# Substitution analysis of a nanobody against an actinomycete thioredoxin family protein

The target is a thioredoxin family protein from Actinomycetes, and the sequence used may be a single domain of it. Many members of this family carry out thiol–disulfide exchange. The binder is a nanobody (VHH) of 118 residues. No laboratory measurement stands behind this note: the structures are computed, and each effect is called from how a structure prediction model rates the interface.

Target sequence: MTATVQFDVFTSAFCGACTRTRAVLARAAEYIPGSTVVEHPIETEPDLAESLGIASTPTVIVRDSTGAEALRLTGVPNVHHVLAAGVRVLEQAPPHVPSP

The site combines helical residues (R27, Y31, V79, H80, L83, A84, V87, L90 and E91) with loop residues (T2, A3, I32, P33, G34 and S35). Much of it is hydrophobic, with polar or charged groups at H80, R27 and E91.

Starting binder sequence: QVQLVQSGGGLVQAGGSLRLSCAASVRLDSFVLMGWYRQAPGKQRELVADIYGPDFIYYADSGKGRFTISRDNAKNTVYLQMNRLKPEDTAVYYCHAFYRGRGYSGAWGQGTQVTVSS

The two are predicted to dock like this:
Amino acid sequence: MTATVQFDVFTSAFCGACTRTRAVLARAAEYIPGSTVVEHPIETEPDLAESLGIASTPTVIVRDSTGAEALRLTGVPNVHHVLAAGVRVLEQAPPHVPSP
Amino acid sequence: QVQLVQSGGGLVQAGGSLRLSCAASVRLDSFVLMGWYRQAPGKQRELVADIYGPDFIYYADSGKGRFTISRDNAKNTVYLQMNRLKPEDTAVYYCHAFYRGRGYSGAWGQGTQVTVSS
């Protein structure tokens, strides 16, 4: 079972910061094989955004292979911040040998 | 099991230069990232510089403009060139790599002491 990381980006329409964040995530994802980026426009997913407490856009939730939120980035991150977050999540994947 | 073997380091006067080397037991294109951390006495380990994939380089502010990270794929080696060294650069320097095999794993070099005298 291969550990994975997912970047859920919450966005809004006509948002320059969201445009920059999409570009940052796309670039970072090129460096982490198996990472995924999923966009959630708050206009079309308001209940999800509310349930997660999304107070501003862009917001990026970094999820581990179980789907759990490991950390949250508000505002426009730089490429290294995204890369470091992704690596941190992948390093925390199961550390022990599974029993058969 | 990936091994990272460090060389270089030592004692140098302020203003001097050192080049640290980190040789990997596998090809460098196996790595998501390689980089350098340092830990001074009584301080937490801190990032110095990273390379992600073939070409994304990040420098922490402490060494930006003075330190250069590079790689030699033929020798499976990553380097940290440290110029204009200051006493506050005194630390144990660790090479770090994060790589993908069946899953993701990290590896650390053994550490090398850098001491900068005034």
């Amino acid at each position: 079972m291969t550990a994975t990381v997912q970047f859920d980006v919450f966005t809004s329409a006509f948002c320059g910061a969201c445009t920059r964040t999409r570009a940052v995530l796309a670039r970072a994802a090129e460096y982490i094989p198996g990472s995924t980026v999923v966009e959630h426009p708050i206009e079309t997913e308001p209940d999800l955004a509310e349930s997660l407490g999304i107070a501003s856009t862009p917001t990026v939730i970094v999820r581990d292979s179980t789907g759990a939120e490991a950390l949250r980035l508000t505002g426009v991150p730089n490429v290294h911040h995204v890369l470091a977050a992704g690596v941190r999540v992948l390093e925390q994947a199961p550390p022990h040998v599974p029993s058969p | 099991q990936v091994q990272l073997v460090q060389s270089g380091g030592g004692l140098v006067q302020a203003g001097g230069s050192l080049r640290l080397s980190c040789a990997a037991s596998v090809r460098l294109d196996s790595f998501v990232l390689m980089g350098w951390y340092r830990q001074a006495p009584g301080k937490q380990r801190e990032l110095v510089a990273d390379i992600y994939g073939p070409d994304f380089i990040y420098y922490a502010d402490s060494g930006k403009g003075r330190f250069t990270i590079s790689r030699d794929n033929a020798k499976n080696t990553v380097y940290l060139q440290m110029n204009r060294l200051k006493p506050e650069d005194t630390a144990v320097y660790y090479c770090h790599a994060f790589y993908r095999g069946r899953g993701y794993s990290g590896a650390w070099g053994q550490g090398t002491q850098v001491t900068v005298s005034s």

Numbering is sequential along each chain, not an antibody scheme. In the starting model, CDR2 residues Y52, F56 and Y58 cover the area around Y31 and H80 of the target, while D55 hydrogen-bonds to Y31. From CDR3, F98 lies against V87, L90 and E91, H96 hydrogen-bonds to E91, and R100 and Y104 reach P33. CDR1 contributes L33, which contacts V87. Each round below is compared with the reference, meaning the best design so far.

## Round 1: V32→I

V32 is in CDR1, where it sits loosely near Y31, P33 and V87 of the target. The substitution keeps a branched aliphatic side chain and adds one carbon.

V32→I is expected to improve binding, and it becomes part of the reference. In the model, I32 makes a closer contact with P33, while the hydrogen bond from binder Y52 to H80 disappears. The likely gain is extra hydrophobic surface against the proline.

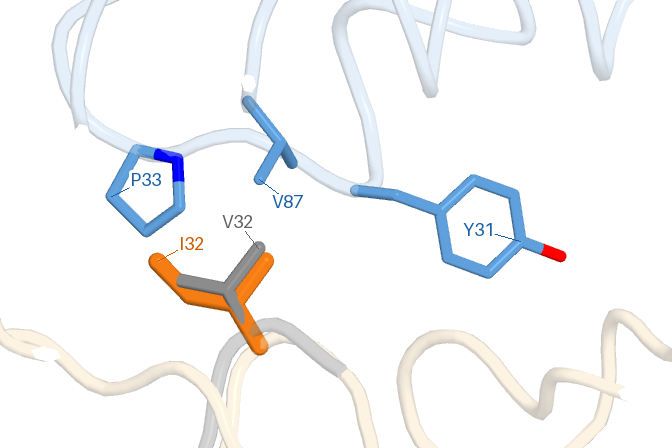
Close-up of V32→I near target residues Y31, P33 and V87, with the old side chain in gray, the new one in orange and the target in blue. In every panel, a dashed line is a polar contact in that particular model; the discussion ignores those that don't recur across predictions.

## Round 2: F56→W

F56, in CDR2, lies against Y31, V79, H80 and L83 of the target. Tryptophan keeps the aromatic character but is considerably larger.

With F56→W, the predicted affinity of the binder for the target falls sharply, and the reference is unchanged. The model does not settle on a reliable placement, so no new contacts can be read from it. The bulk of the indole may be too much for this spot.

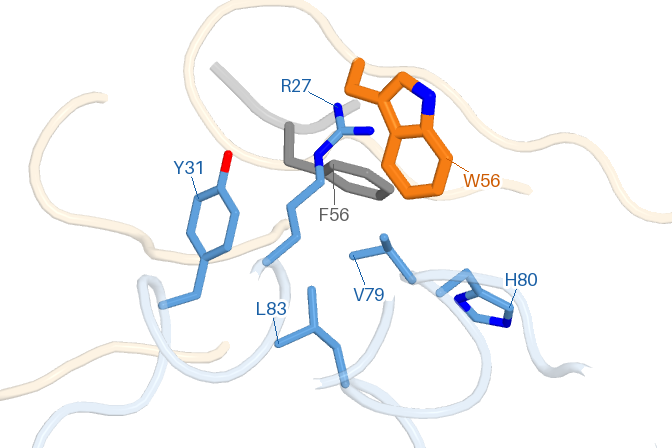
Close-up of F56→W with target residues R27, Y31, V79, H80 and L83.

## Round 3: F98→Y

F98, in CDR3, rests on V87, L90 and E91 of the target. Tyrosine preserves the ring and adds a hydroxyl group.

Owing to F98→Y, the complex weakens greatly in the prediction, and the reference stays as it was. Again the modelled pose is unreliable. One possible cause is the cost of placing a polar hydroxyl near the hydrophobic V87 and L90.

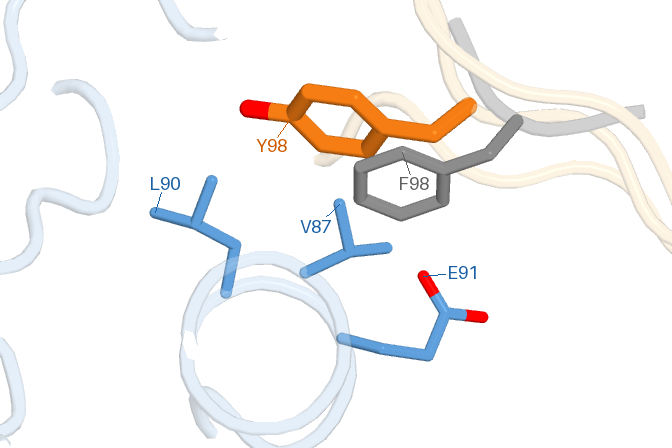
Close-up of F98→Y with target residues V87, L90 and E91.

## Round 4: Y52→W

Y52, in CDR2, contacts Y31, H80 and L83 of the target. The substitution exchanges one large aromatic side chain for another.

The Y52→W change seems to do almost nothing to predicted binding, and the reference keeps its tyrosine. W52 retains all three contacts, adds V87 and hydrogen-bonds to H80, while binder D50 also moves against H80. These additions bring no computed benefit, and the contacts do not show why.

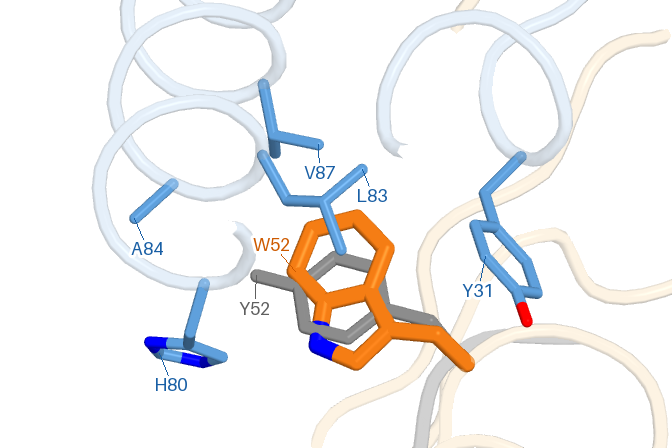
Close-up of Y52→W with target residues Y31, H80, L83, A84 and V87.

## Round 5: G53→S

G53, in CDR2, comes only marginally close to Y31 of the target. Serine introduces a small polar side chain where there was none.

As a variant of the running best, G53→S is a weaker binder of the target by prediction, and it is not carried forward. S53 gets no closer to Y31, and the backbone hydrogen bond from binder R102 to T2 is lost. The serine therefore seems to add bulk without a useful contact.

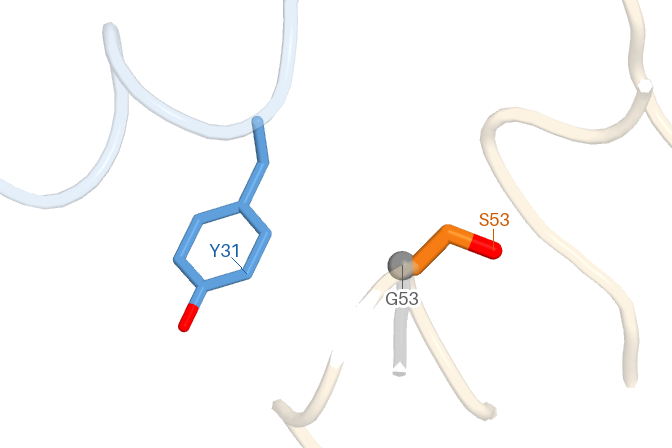
Close-up of G53→S with target residue Y31.

## Round 6: L33→M

L33, in CDR1, contacts V87 of the target. Methionine is also hydrophobic, but unbranched and more flexible.

L33→M is expected to improve binding, and it joins V32→I in the reference. The direct contact with V87 loosens, yet binder Y52 now touches that valine; the R102 backbone hydrogen bond to T2 is absent. The flexible methionine may make room for Y52, though the contact changes are too mixed to settle the matter.

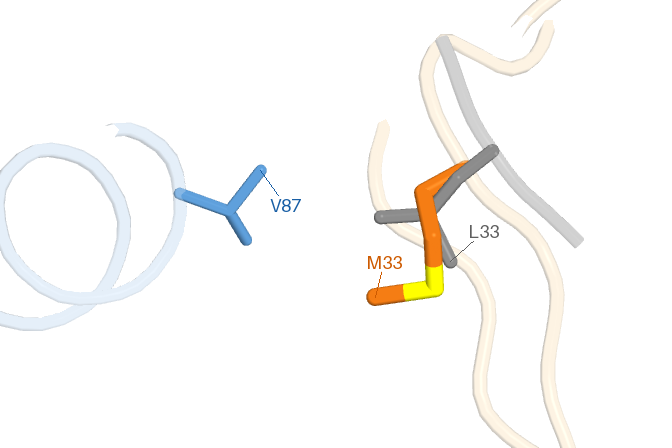
Close-up of L33→M with target residue V87.

## Round 7: F56→L

In the current reference, F56 of CDR2 touches R27, Y31, V79, H80 and L83 of the target. Leucine stays hydrophobic but is smaller and lacks the ring.

With F56→L, the affinity of the binder for the target rises in the prediction, and the substitution enters the reference. L56 itself keeps only Y31 and V79. Elsewhere, the R100 side chain gains a hydrogen bond to the backbone of P33, and Y104 reaches I32. A smaller side chain may let the rest of the interface settle better, outweighing its own lost contacts.

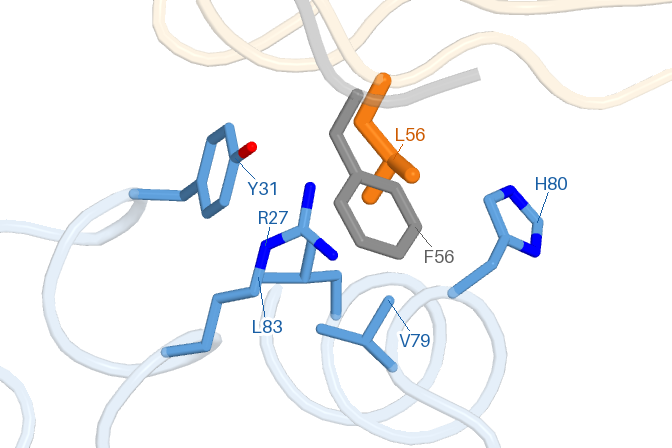
Close-up of F56→L with target residues R27, Y31, V79, H80 and L83.

## Round 8: F98→L

F98 still covers V87, L90 and E91 of the target from CDR3. This substitution removes the aromatic ring but keeps a hydrophobic side chain.

Owing to F98→L, the complex is predicted to weaken greatly, so phenylalanine remains. L98 touches the same three residues, but binder L56 loses V79 and Y104 loses I32. Leucine probably covers the patch less fully than the flat, larger ring.

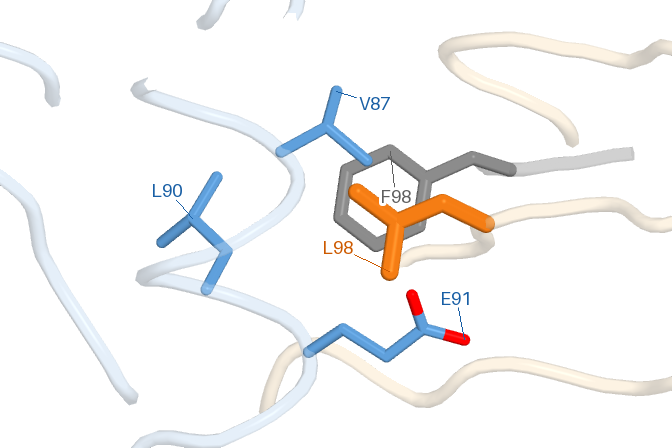
Close-up of F98→L with target residues V87, L90 and E91.

## Round 9: Y104→I

Y104, in CDR3, contacts A3, I32 and L90 of the target, and its side chain hydrogen-bonds to the backbone of P33. Isoleucine is hydrophobic but has neither ring nor hydroxyl.

The Y104→I change seems to hurt predicted binding badly, and the reference is retained. No trustworthy pose emerges from which to read contacts. Isoleucine cannot make the side-chain hydrogen bond, which is a plausible part of the loss.

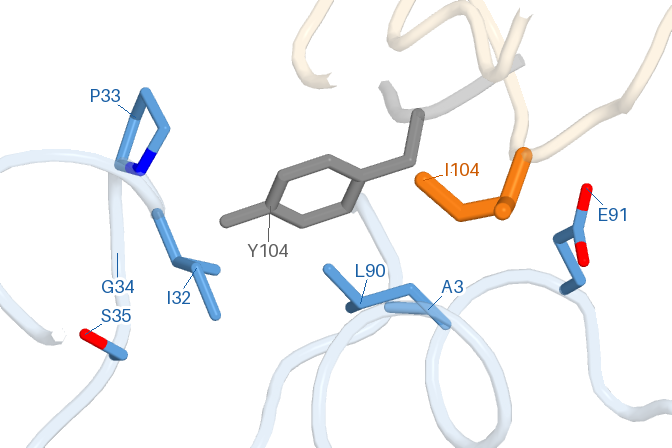
Close-up of Y104→I with target residues A3, I32, P33, G34, S35, L90 and E91.

## Round 10: R102→K

R102, in CDR3, lies at the edge of the interface and only grazes T2 of the target. Lysine keeps the positive charge.

As a variant of the running best, R102→K is predicted to be an about equally effective binder of the target; the reference keeps arginine. K102 has the same slight contact with T2. With the charge preserved and so little contact at stake, a small effect is unsurprising.

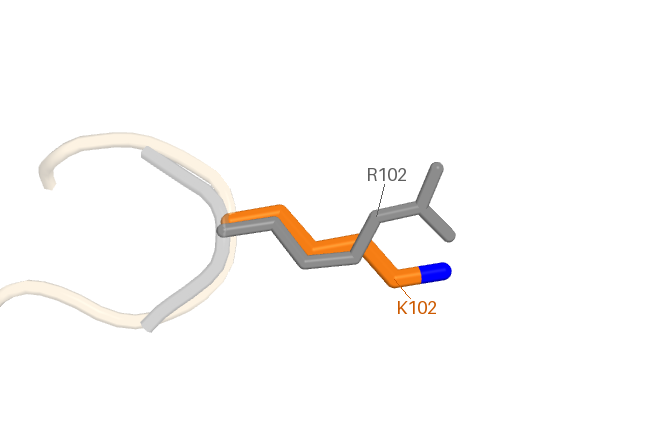
Close-up of R102→K, with no target residue near enough to be drawn.

## Round 11: Y58→L

Y58, in CDR2, lies against H80 of the target. Leucine replaces the polar aromatic side chain with an aliphatic one.

Y58→L is expected to weaken binding, and it is not adopted. L58 still touches H80, so the contact list alone does not explain the loss. An aromatic ring may simply suit the histidine ring better.

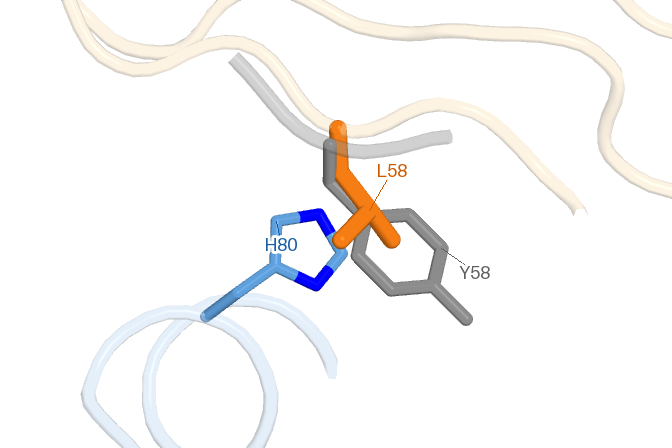
Close-up of Y58→L with target residue H80.

## Round 12: F98→S

At F98, whose ring meets V87, L90 and E91 of the target, serine is small and polar.

With F98→S, the predicted affinity of the binder for the target falls, and F98 stays. S98 hydrogen-bonds to E91 but no longer covers V87 or L90. Binder M33 moves onto V87, while I32 loses P33 and Y104 loses I32. The new hydrogen bond apparently does not repay the lost hydrophobic cover.

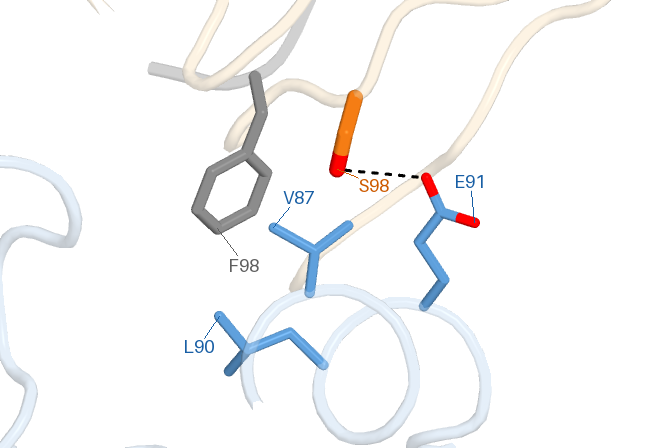
Close-up of F98→S with target residues V87, L90 and E91.

## Round 13: F98→Y

The tyrosine of round 3 is tested again, now alongside M33 and L56. F98 has the same three target contacts, V87, L90 and E91.

Owing to F98→Y, the complex again weakens greatly in the model, and the reference is kept. This time Y98 holds all three contacts, but binder Y52 loses Y31, and Y104 loses both I32 and L90. The added hydroxyl, the only chemical difference, may disturb the surrounding packing.

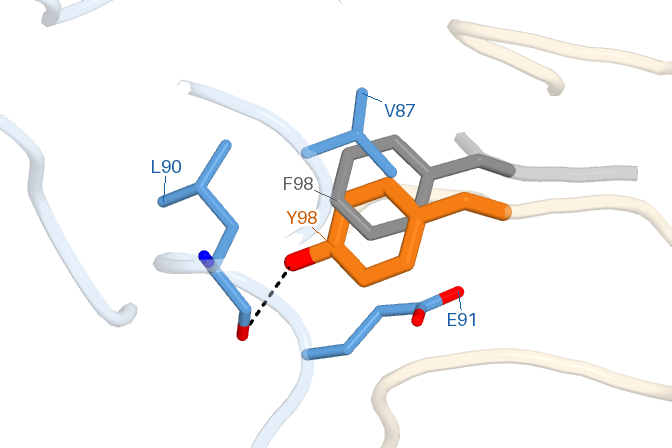
Close-up of F98→Y in the updated reference, with target residues V87, L90 and E91.

## Round 14: R100→W

R100, in CDR3, contacts P33 of the target and hydrogen-bonds through its side chain to that residue's backbone. Tryptophan trades the positive charge for a large aromatic group.

The R100→W change seems to hurt predicted binding, and arginine remains. W100 shifts to T2 and gives up both interactions with P33. Losing that hydrogen bond is a likely contributor.

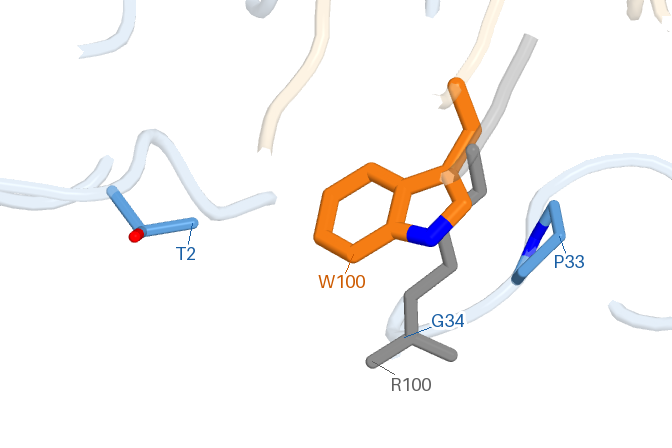
Close-up of R100→W with target residues T2, P33 and G34.

## Round 15: Y58→I

Y58 contacts H80 of the target from CDR2. Isoleucine is aliphatic, like leucine, but branches nearer the backbone.

As a variant of the running best, Y58→I is a far weaker binder of the target by prediction, and it is rejected. I58 still touches H80, but binder D50 loses its hydrogen bond and packing there, and Y52 loses V87. The aliphatic side chain seems a poor support for these neighbors.

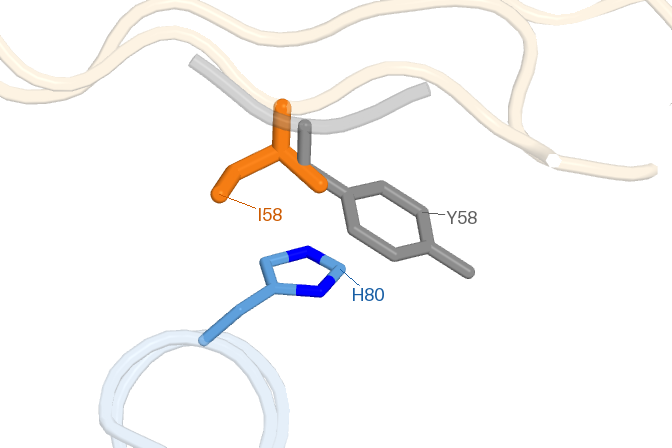
Close-up of Y58→I with target residue H80.

## Round 16: Y58→K

The same tyrosine, Y58, now gives way to lysine, which is long, flexible and positively charged, facing H80 of the target.

Y58→K is expected to weaken binding, so the reference stands. K58 maintains contact with H80, and binder L56 also reaches that residue. Neither compensates for the tyrosine, perhaps because lysine lacks its aromatic ring.

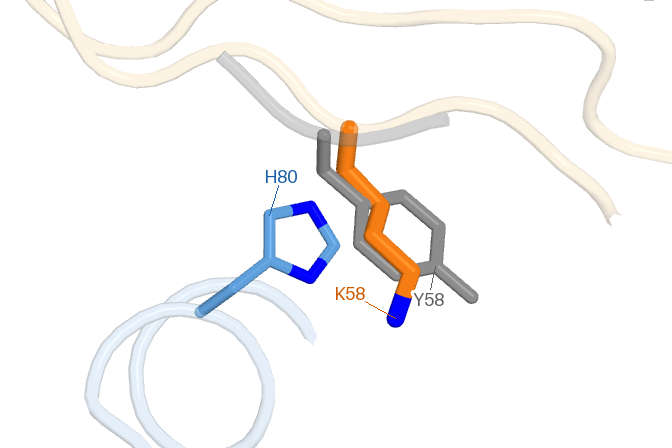
Close-up of Y58→K with target residue H80.

## The resulting design

The best design carries V32→I/L33→M/F56→L and is predicted to be a far stronger binder than the starting nanobody. Its modelled interface is confident.

Final binder sequence: QVQLVQSGGGLVQAGGSLRLSCAASVRLDSFIMMGWYRQAPGKQRELVADIYGPDLIYYADSGKGRFTISRDNAKNTVYLQMNRLKPEDTAVYYCHAFYRGRGYSGAWGQGTQVTVSS

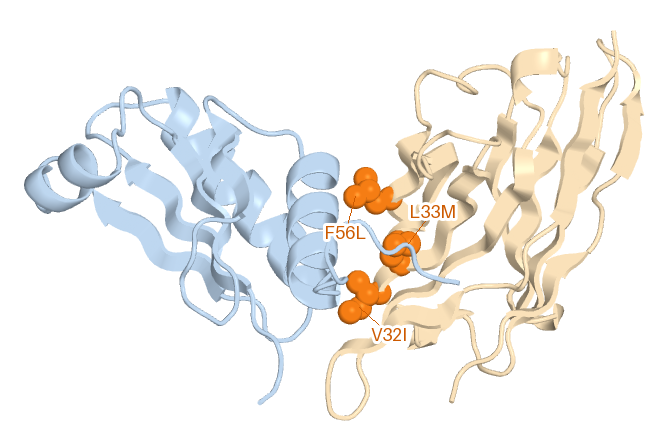
The whole final complex, with the target in pale blue, the binder in pale orange and the side chains that differ from the start as orange spheres.

## What this target wants from a binder

The predictions favor phenylalanine at position 98, against V87, L90 and E91: tyrosine, leucine and serine all do worse, so the position appears to need a ring without a polar group. Tyrosine is preferred at 58, facing H80, over leucine, isoleucine and lysine, even though each still touches the histidine. At 104, tyrosine joins hydrophobic contact with a hydrogen bond to the P33 backbone, and isoleucine is a poor substitute. Arginine at 100 serves the same proline better than tryptophan.

Position 56 favors a modest hydrophobic side chain: leucine improves on phenylalanine, while tryptophan, tried in an earlier reference, fares far worse. In CDR1, isoleucine at 32 and methionine at 33 are each favored over the original residue, though the reason for the methionine is less clear. Position 52 accepts tyrosine or tryptophan, and 102 accepts arginine or lysine. Glycine is better left at 53.

D50, D55 and H96 supply hydrogen bonds to H80, Y31 and E91 in the final model, but they were never varied, so their importance is untested. Overall, the predictions advise against excess bulk at 56, polar groups at 98 and loss of the aromatic ring at 58 or 104. They also caution that keeping a contact does not guarantee keeping the predicted affinity.